# Shaping an antibody against an ANTAR domain protein

The target is an ANTAR domain-containing protein from Blastococcus: MIRPPSGDPSSTPRTGVEDVPVLDGAPHVFLPAEVTRLRGELAAAIEHTTNLEAALATNRRIGMAIGILMATRKIAEDVAFEALRDASMQRNEKLRDVAEDVIHTGTLE

The starting binder is an antibody Fv: VH: QVQLVQSGAEVKKPGSSVKVSCKASGGLARYLDISWVRQAPGQGLEWMGGILPAYGDINYAQKFQGRVTITADESTSTAYMELSSLRSEDTAVYYCAREDEKSLAFGFWGQGTLVTVSS VL: DIQMTQSPSSLSASVGDRVTITCRASQSVGSKLNWYQQKPGKAPKLLIYAASSLQSGVPSRFSGSGSGTDFTLTISSLQPEDFATYYCQQDKYYPFTFGQGTKVEIK

Predicted structure:
């Protein structure tokens, strides 16, 4: 299914016969309406994947900072998260920005 | 492409509450970082607060503390902003906005919801 | 709260002009300063982030500079579609505050 429509850009007539759409049961070439539908489905899938990747990226950075604190301070995950959140509140800065500081420096002051 | 779709315009009486929704296309609300920004007619932009649901990280501008509640519903990928004890000066367009992962600035905006508070 | 003061509040300029808008923060925000464009009836659009980084899809005639407390948005050659209001916004500290806006009108 990876193959794009094998036909040329249009179904214009010429001496030869090209990918001619047929009703059911024949070897399938993509009809214009089907191409439109498939492009819509692909765009929707790409958008969904992109949204998931963006959400996971933020989660990964905060999780990395938590992991660093767990290892360096020998504390449980919930204690590391509370330390990160407390620092965010004390600094009045985004949790993500505090997490980035931990990733870059290896510590939380 | 991320899309944020907000609920429709509302007309409210002073003293009541309004709850505006913001649905994120294709996303999971748990990881959805949503802020709310309002703009009174002919005025500038004013950040009200934001939520990162996965971590319970909710921040409000002090001006709205006690009147605004920001929540998210993961199952519907929808964030909500509820503003209580409405006054005429709360008449504004209310936008939801999301941070862009690369810029970490508000790269995505809803279409805005006009809330009119009149007696 | 960090106050963001834009200058000027409004300006008129001709197509092709170089336009400069300034933004001053009441405290240092480092490079956590963003610029938005807003046209009537539309949501704001991000132009510049982190003081000087151009958002994807934004024309290269837009540029930002500055750090700490003093920031500048420059439009190198004003186009008719650049008629809009421009806002700076800091995102270093909660609450994230916006400047009062600069309205750019085309003569």
């Amino acid at each position: 299914m990876i193959r794009p429509p094998s036909g040329d850009p249009s179904s214009t007539p010429r001496t030869g016969v090209e990918d001619v759409p047929v009703l059911d049961g024949a070897p399938h070439v993509f009809l214009p309406a089907e191409v439109t539908r498939l492009r819509g489905e692909l765009a929707a899938a790409i958008e969904h994947t992109t949204n998931l990747e963006a959400a996971l990226a933020t989660n990964r950075r905060i999780g990395m900072a938590i992991g660093i604190l767990m290892a360096t301070r020998k504390i449980a995950e919930d204690v590391a998260f509370e330390a990160l959140r407390d620092a965010s509140m004390q600094r009045n800065e985004k949790l993500r920005d505090v997490a980035e500081d931990v990733i870059h420096t290896g510590t939380l002051e | 492409q991320v899309q944020l779709v907000q609920s429709g315009a509302e007309v409210k009486k002073p003293g009541s509450s309004v709850k505006v929704s913001c649905k994120a296309s294709g996303g999971l609300a748990r990881y959805l970082d949503i802020s709310w920004v309002r703009q009174a007619p002919g005025q500038g932009l004013e950040w009200m607060g934001g939520i990162l649901p996965a971590y319970g990280d909710i921040n409000y501008a002090q001006k709205f503390q006690g009147r605004v509640t920001i929540t998210a519903d993961e199952s519907t990928s929808t964030a909500y902003m509820e503003l209580s004890s409405l006054r005429s000066e709360d008449t504004a367009v209310y936008y939801c906005a999301r941070e862009d992962e690369k810029s970490l600035a508000f790269g995505f905006w809803g279409q805005g919801t006009l809330v009119t508070v009149s007696s | 709260d960090i106050q963001m003061t834009q200058s000027p509040s409004s300006l008129s300029a001709s197509v092709g002009d170089r336009v400069t808008i300034t933004c001053r923060a009441s405290q240092s925000v480092g490079s956590k300063l963003n610029w938005y464009q807003q046209k009537p009836g539309k949501a704001p659009k991000l132009l510049i982030y982190a003081a000087s980084s151009l958002q994807s899809g934004v024309p290269s005639r837009f540029s930002g500079s500055g750090s700490g407390t003093d920031f500048t948005l420059t439009i190198s050659s004003l186009q008719p579609e650049d008629f809009a209001t421009y806002y700076c916004q800091q995102d270093k500290y909660y609450p994230f505050t916006f400047g009062q806006g600069t309205k750019v009108e085309i003569k």

The site covers helical residues from Glu47 to Ile62 and from Phe81 to Arg91, a loop of Asn92, Glu93 and Lys94, and then Leu95, Arg96 and Asp97. Binder residues are marked VH or VL and numbered sequentially along each chain; unmarked residues are the target's.

All structures and binding effects here are computed, and none has been tested experimentally. Each step starts from the best design so far, and its swaps are kept only where stated.

## The heavy-chain fringe and the light-chain contacts

Problem: VH Ala29 and VH Gly107 have no steady target contact. What comes of VH Ala29 to Ser with VH Gly107 to Ala?

Solution: Predicted affinity is about the same, probably because neither replacement engages the target either.

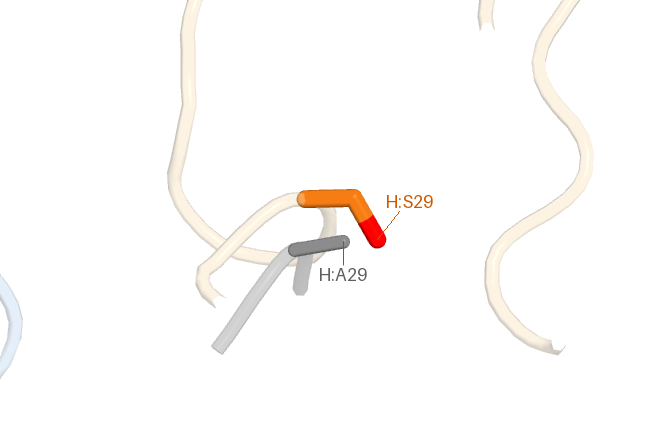
VH Ala29 to Ser, with the old side chain gray and the new orange; target residues, blue elsewhere, are too distant to draw. Here and below, any dashes link polar atoms that lie close in one sampled model; the discussion ignores those that don't recur across predictions.

Problem: VL Lys32 forms a salt bridge with Asp97 but lies near the like-charged Lys94, against which VL Phe96 rests. How do VL Lys32 to Tyr and VL Phe96 to Leu fare?

Solution: The design is predicted to bind worse. It has no reliable pose, so blaming the missing salt bridge is conjecture.

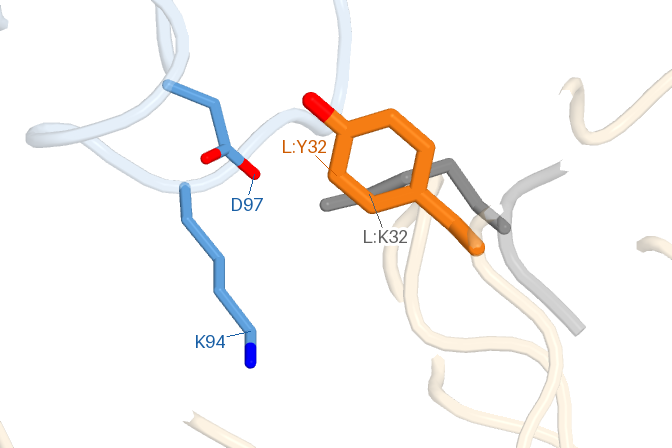
VL Lys32 to Tyr, with Lys94 and Asp97.

Problem: VL Tyr93 lies against Glu93. What if VL Tyr93 to Asn accompanies VL Lys32 to Asn, opposite Asp97?

Solution: The modelled interaction gets weaker, again without a dependable pose. Both weakened designs lack VL Lys32, which suggests it matters without isolating it.

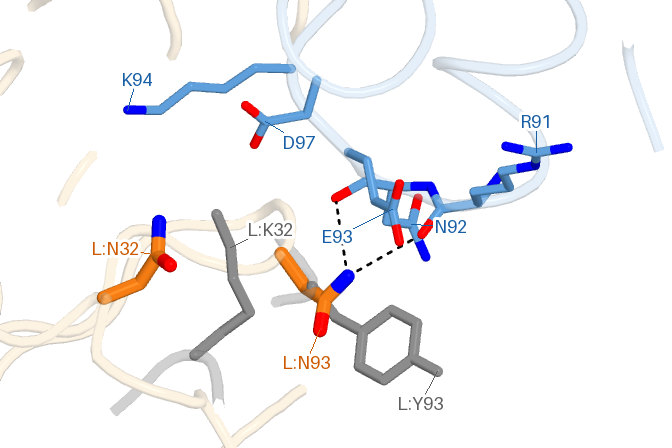
VL Tyr93 to Asn and VL Lys32 to Asn, with Glu93, Lys94 and Asp97.

## The hydrophobic patch and its charged neighbors

Problem: VH Tyr55 hydrogen-bonds to Asn59 and covers Ile62, Phe81 and Leu95, while VH Asp57 grazes Leu95. What follows VH Tyr55 to Phe with VH Asp57 to Ser?

Solution: The pair is predicted to be harmless. Phenylalanine covers the same patch and serine makes no steady contact, so the hydroxyl's bond seems dispensable.

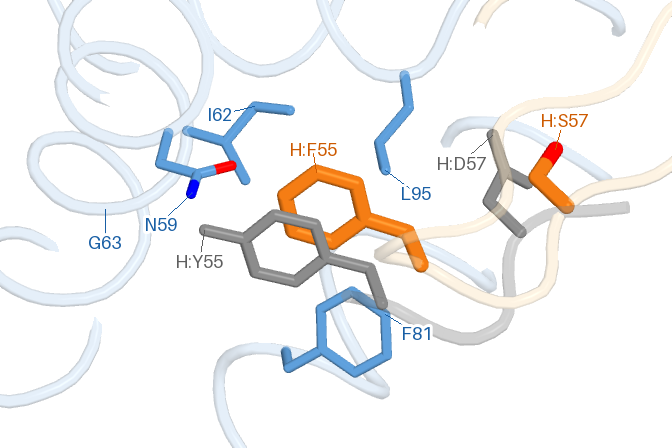
VH Tyr55 to Phe and VH Asp57 to Ser, with Asn59, Ile62, Phe81 and Leu95.

Problem: VL Asp91 presses against Lys94 in a salt bridge. What does VL Asp91 to Gly do?

Solution: Predicted binding hardly changes, though glycine only brushes Lys94 and Asp97. VL Lys32 no longer sits near Lys94, so reduced repulsion may offset the loss.

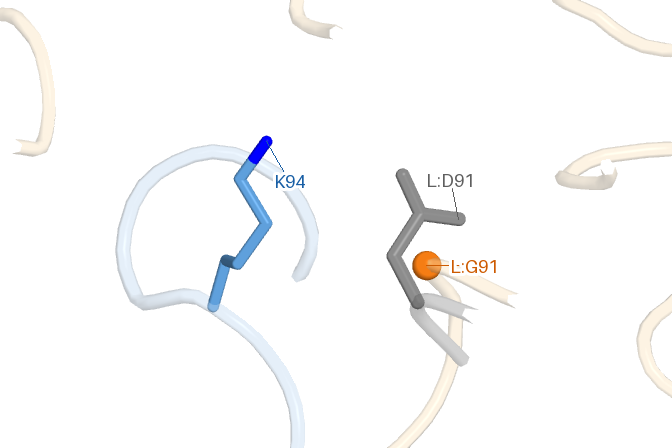
VL Asp91 to Gly, with Lys94.

Problem: VH Gly56 skims Arg85, while VH Glu101 touches Ala54, hydrogen-bonds to Thr58 and pairs with Arg96. What about VH Gly56 to Asp with VH Glu101 to Asp?

Solution: Predicted affinity is higher, and both swaps are kept. The aspartates make only glancing contacts, but VH Tyr31 gains Thr58 and VL Lys32 is clear of Lys94. The benefit may be indirect.

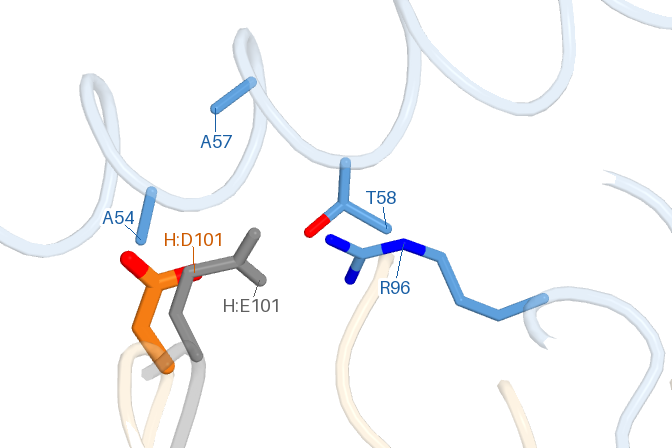
VH Glu101 to Asp, with Ala54, Thr58 and Arg96.

Problem: VH Asp101 now just reaches Ala54 and Thr58. What happens on reversal, VH Asp101 to Glu?

Solution: The swap is computed to be neutral, so aspartate stays. Glutamate and VH Leu32 meet Ala54, VH Val2 meets Glu47, and VH Arg98 bonds to Asn51. Either acid seems acceptable, hinting that the earlier gain owes more to VH position 56.

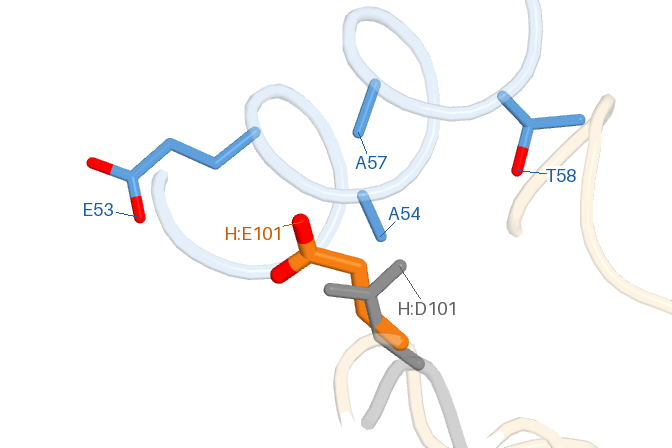
VH Asp101 to Glu, with Ala54 and Thr58.

Problem: VH Asp57 lightly contacts Arg85 and Leu95, and VL Tyr93 rests on Glu93. How do VH Asp57 to Ser and VL Tyr93 to Trp fare?

Solution: The design is predicted to bind far worse and cannot be placed reliably. The serine was tolerated in an earlier pairing, so tryptophan's bulk is the likelier cause.

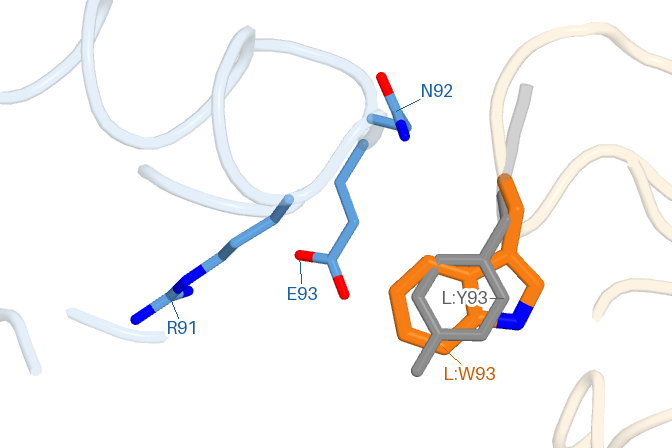
VL Tyr93 to Trp, with Arg91, Asn92 and Glu93.

Problem: VH Asp56 grazes Arg85. What does reversing its charge, VH Asp56 to Lys, do?

Solution: Predicted affinity holds level. Lysine also grazes Arg85, so charge seems unimportant here. Other changes may cancel: VH Asp101 pairs with Arg96, but VH Tyr31 loses Thr58 and VL Lys32 approaches Lys94.

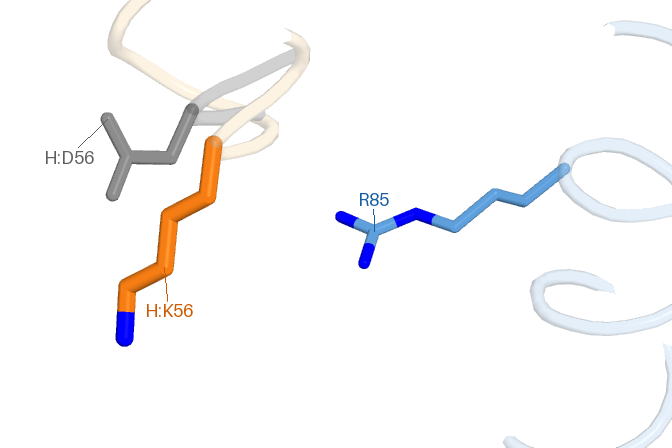
VH Asp56 to Lys, with Arg85.

Problem: VH Leu52 brushes Leu95, and VH Tyr55 covers the hydrophobic patch while bonding to Asn59 and Arg85. What follows VH Leu52 to Ile with VH Tyr55 to Glu?

Solution: The pair is computed to be unfavorable. The pose shifts, and neither replacement holds a contact. A carboxylate probably suits this patch poorly, since burying charge is costly.

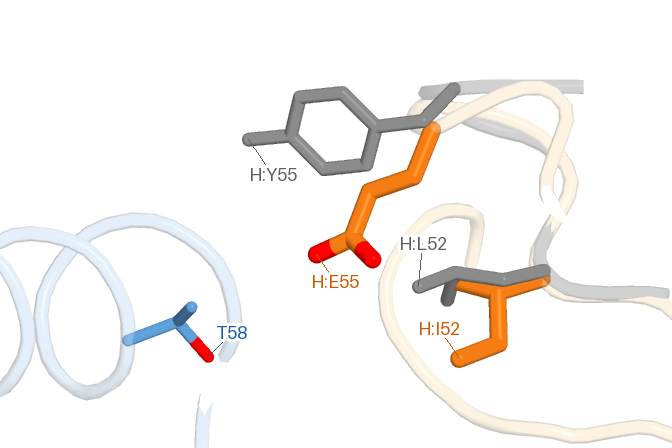
VH Tyr55 to Glu and VH Leu52 to Ile, with Thr58 and the old binder overlaid on the new pose.

## Around the Lys94 loop and the neighboring helices

Problem: VL Tyr94 lies along Asn92, Glu93 and Lys94, bonding backbone to backbone with Asn92. What does VL Tyr94 to Arg do?

Solution: The modelled interaction gets stronger, and the swap is kept. Arginine retains the Asn92 contacts and adds a hydrogen bond to the Glu93 backbone, a plausible source of the gain. VH Glu99 and VL Asp91 also settle against Lys94.

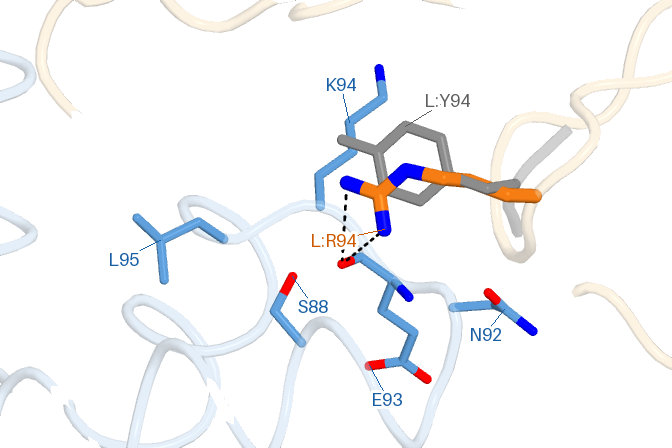
VL Tyr94 to Arg, with Ser88, Asn92, Glu93 and Lys94.

Problem: VL Asp91 still pairs with Lys94. What about VL Asp91 to Met?

Solution: It is predicted to be harmless. Methionine only skims Lys94 and Asp97, while VH Tyr55 regains a backbone bond to Arg85. As with glycine, separating VL Lys32 from Lys94 may compensate.

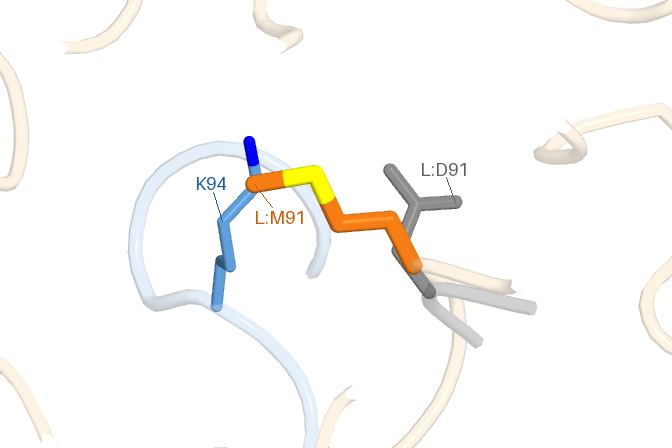
VL Asp91 to Met, with Lys94.

Problem: VH Tyr31 rests on Ala55, Thr58 and Asn59, and VL Phe96 on Lys94. How do VH Tyr31 to Trp and VL Phe96 to Asn fare?

Solution: Predicted affinity is much lower. Tryptophan keeps those contacts and bonds to Asn59, but asparagine scarcely reaches Lys94, which also loses packing from VH Glu99 and its bond to the VH Leu104 backbone. A loosened grip on Lys94 is the likelier explanation.

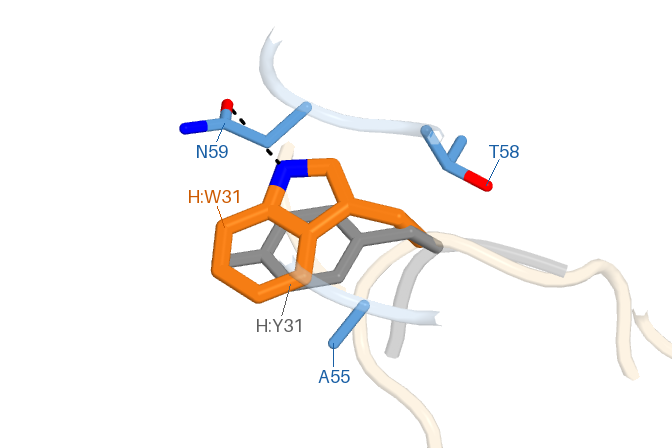
VH Tyr31 to Trp, with Ala55, Thr58 and Asn59.

Problem: VH Tyr31 has those same neighbors, and VH Tyr55 sits on Phe81 and Leu95. What follows VH Tyr31 to Met with VH Tyr55 to Asn?

Solution: The design is predicted to bind about equally well. Asparagine only grazes Phe81 and Arg85, but methionine reaches Thr58 and Ile62, and VH Asp57 meets Arg85 and Met89, perhaps making up for the lost ring.

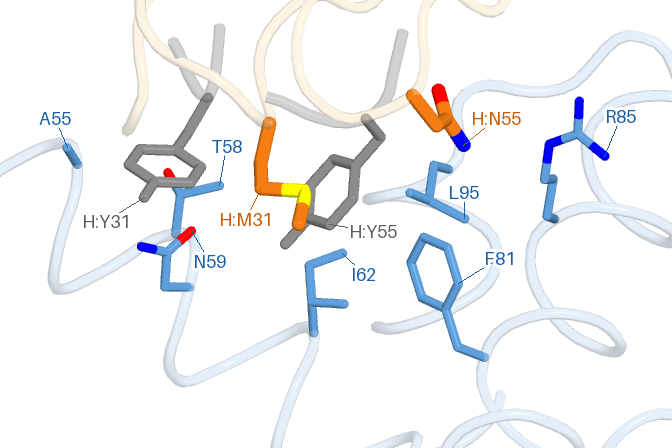
VH Tyr31 to Met and VH Tyr55 to Asn, with Thr58, Ile62, Phe81 and Arg85.

Problem: VH Leu104 touches Arg96 and bonds through its backbone to Lys94, while VL Tyr93 lies against Glu93. What comes of VH Leu104 to Pro with VL Tyr93 to Leu?

Solution: The pair is predicted to be helpful and is kept. Proline preserves both contacts, while the new leucine only brushes Arg91 through Glu93. VH Leu32 gains Arg96 and VH Tyr55 adds contacts with Phe81 and Arg85, although VL Lys92 loses its salt bridge to Glu93. Proline may stiffen its loop usefully, but neither swap can be credited alone.

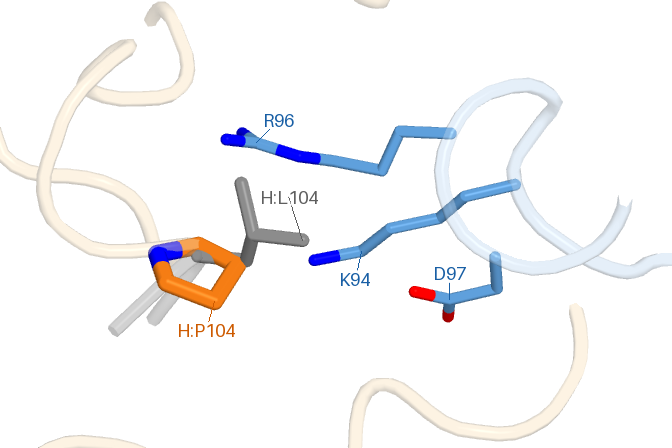
VH Leu104 to Pro, with Lys94, Arg96 and Asp97.

Problem: VH Tyr31 now covers Asn59, Ile62, Phe81 and Leu95, and VL Asp91 pairs with Lys94. What about VH Tyr31 to Arg with VL Asp91 to Ile?

Solution: This is computed to be strongly unfavorable. Isoleucine touches Lys94 without a salt bridge, and arginine lies on Ala55 and Asn59, off the hydrophobic patch. Since VL Asp91 was replaceable before, lost patch coverage seems likelier, though isoleucine's branching could contribute.

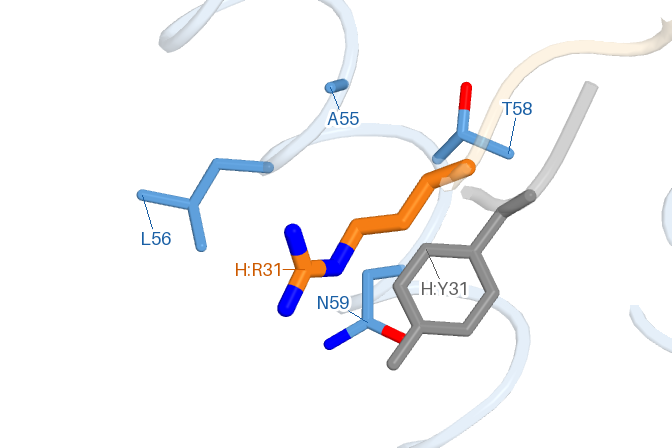
VH Tyr31 to Arg, with Ala55, Asn59 and the old binder overlaid on the new pose.

Problem: VH Leu32 leans on Arg96, to which the VH Asp100 backbone bonds. How do VH Leu32 to Pro and VH Asp100 to Asn fare?

Solution: The modelled interaction gets weaker. Asparagine keeps the bond, but proline makes no steady contact, the pose shifts, and VH Tyr31 leaves Asn59, Ile62 and Phe81. Proline may distort the loop carrying that tyrosine.

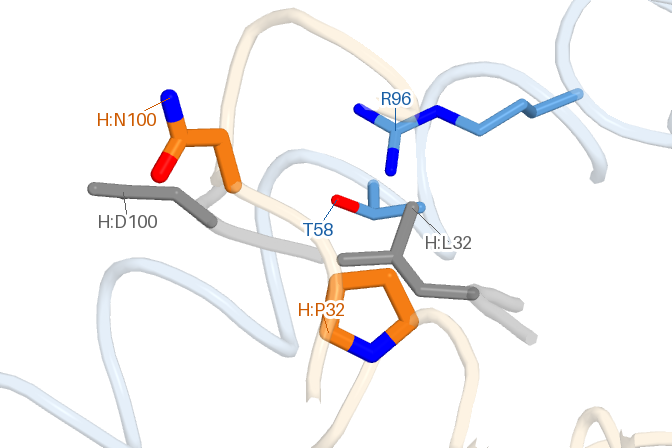
VH Leu32 to Pro and VH Asp100 to Asn, with Thr58, Arg96 and the old binder overlaid on the new pose.

## The whole interface

The best design overall is: VH: QVQLVQSGAEVKKPGSSVKVSCKASGGLARYLDISWVRQAPGQGLEWMGGILPAYDDINYAQKFQGRVTITADESTSTAYMELSSLRSEDTAVYYCAREDDKSPAFGFWGQGTLVTVSS VL: DIQMTQSPSSLSASVGDRVTITCRASQSVGSKLNWYQQKPGKAPKLLIYAASSLQSGVPSRFSGSGSGTDFTLTISSLQPEDFATYYCQQDKLRPFTFGQGTKVEIK

It carries VH Gly56 to Asp, VH Glu101 to Asp, VH Leu104 to Pro, VL Tyr93 to Leu and VL Tyr94 to Arg. It is predicted to bind far better than the start, with moderate confidence in the modelled interface.

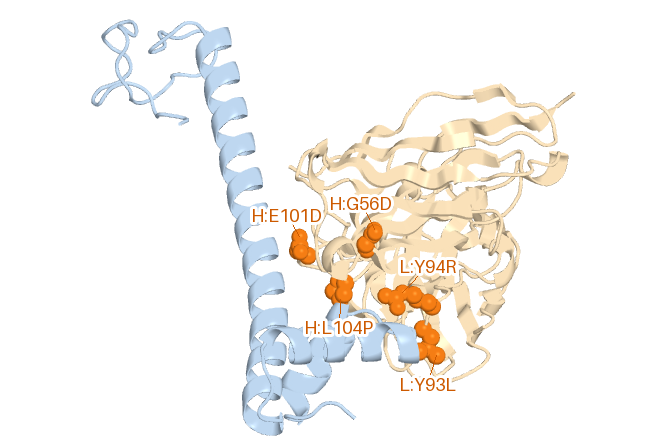
The final complex, with the target pale blue, the binder pale orange and changed side chains as orange spheres.

The predictions favor enclosing Lys94 with aromatic VL Phe96, acidic VH Glu99 and the backbone of VH Pro104. Alongside, they favor VL Arg94 bonding to the target's backbone, VL Lys32 facing Asp97, and VH Leu32 against Arg96. The patch of Ile62, Phe81 and Leu95 appears to want uncharged cover from VH positions 31 and 55, supplied here by tyrosines.

There is latitude elsewhere: VH position 56 takes either charge, VH position 101 either acid, and VL position 91 glycine or methionine. Judging from paired swaps, the changes to avoid are charge at VH position 31 or 55, proline at VH position 32, tryptophan at VL position 93, and loss of VL Lys32 or VL Phe96.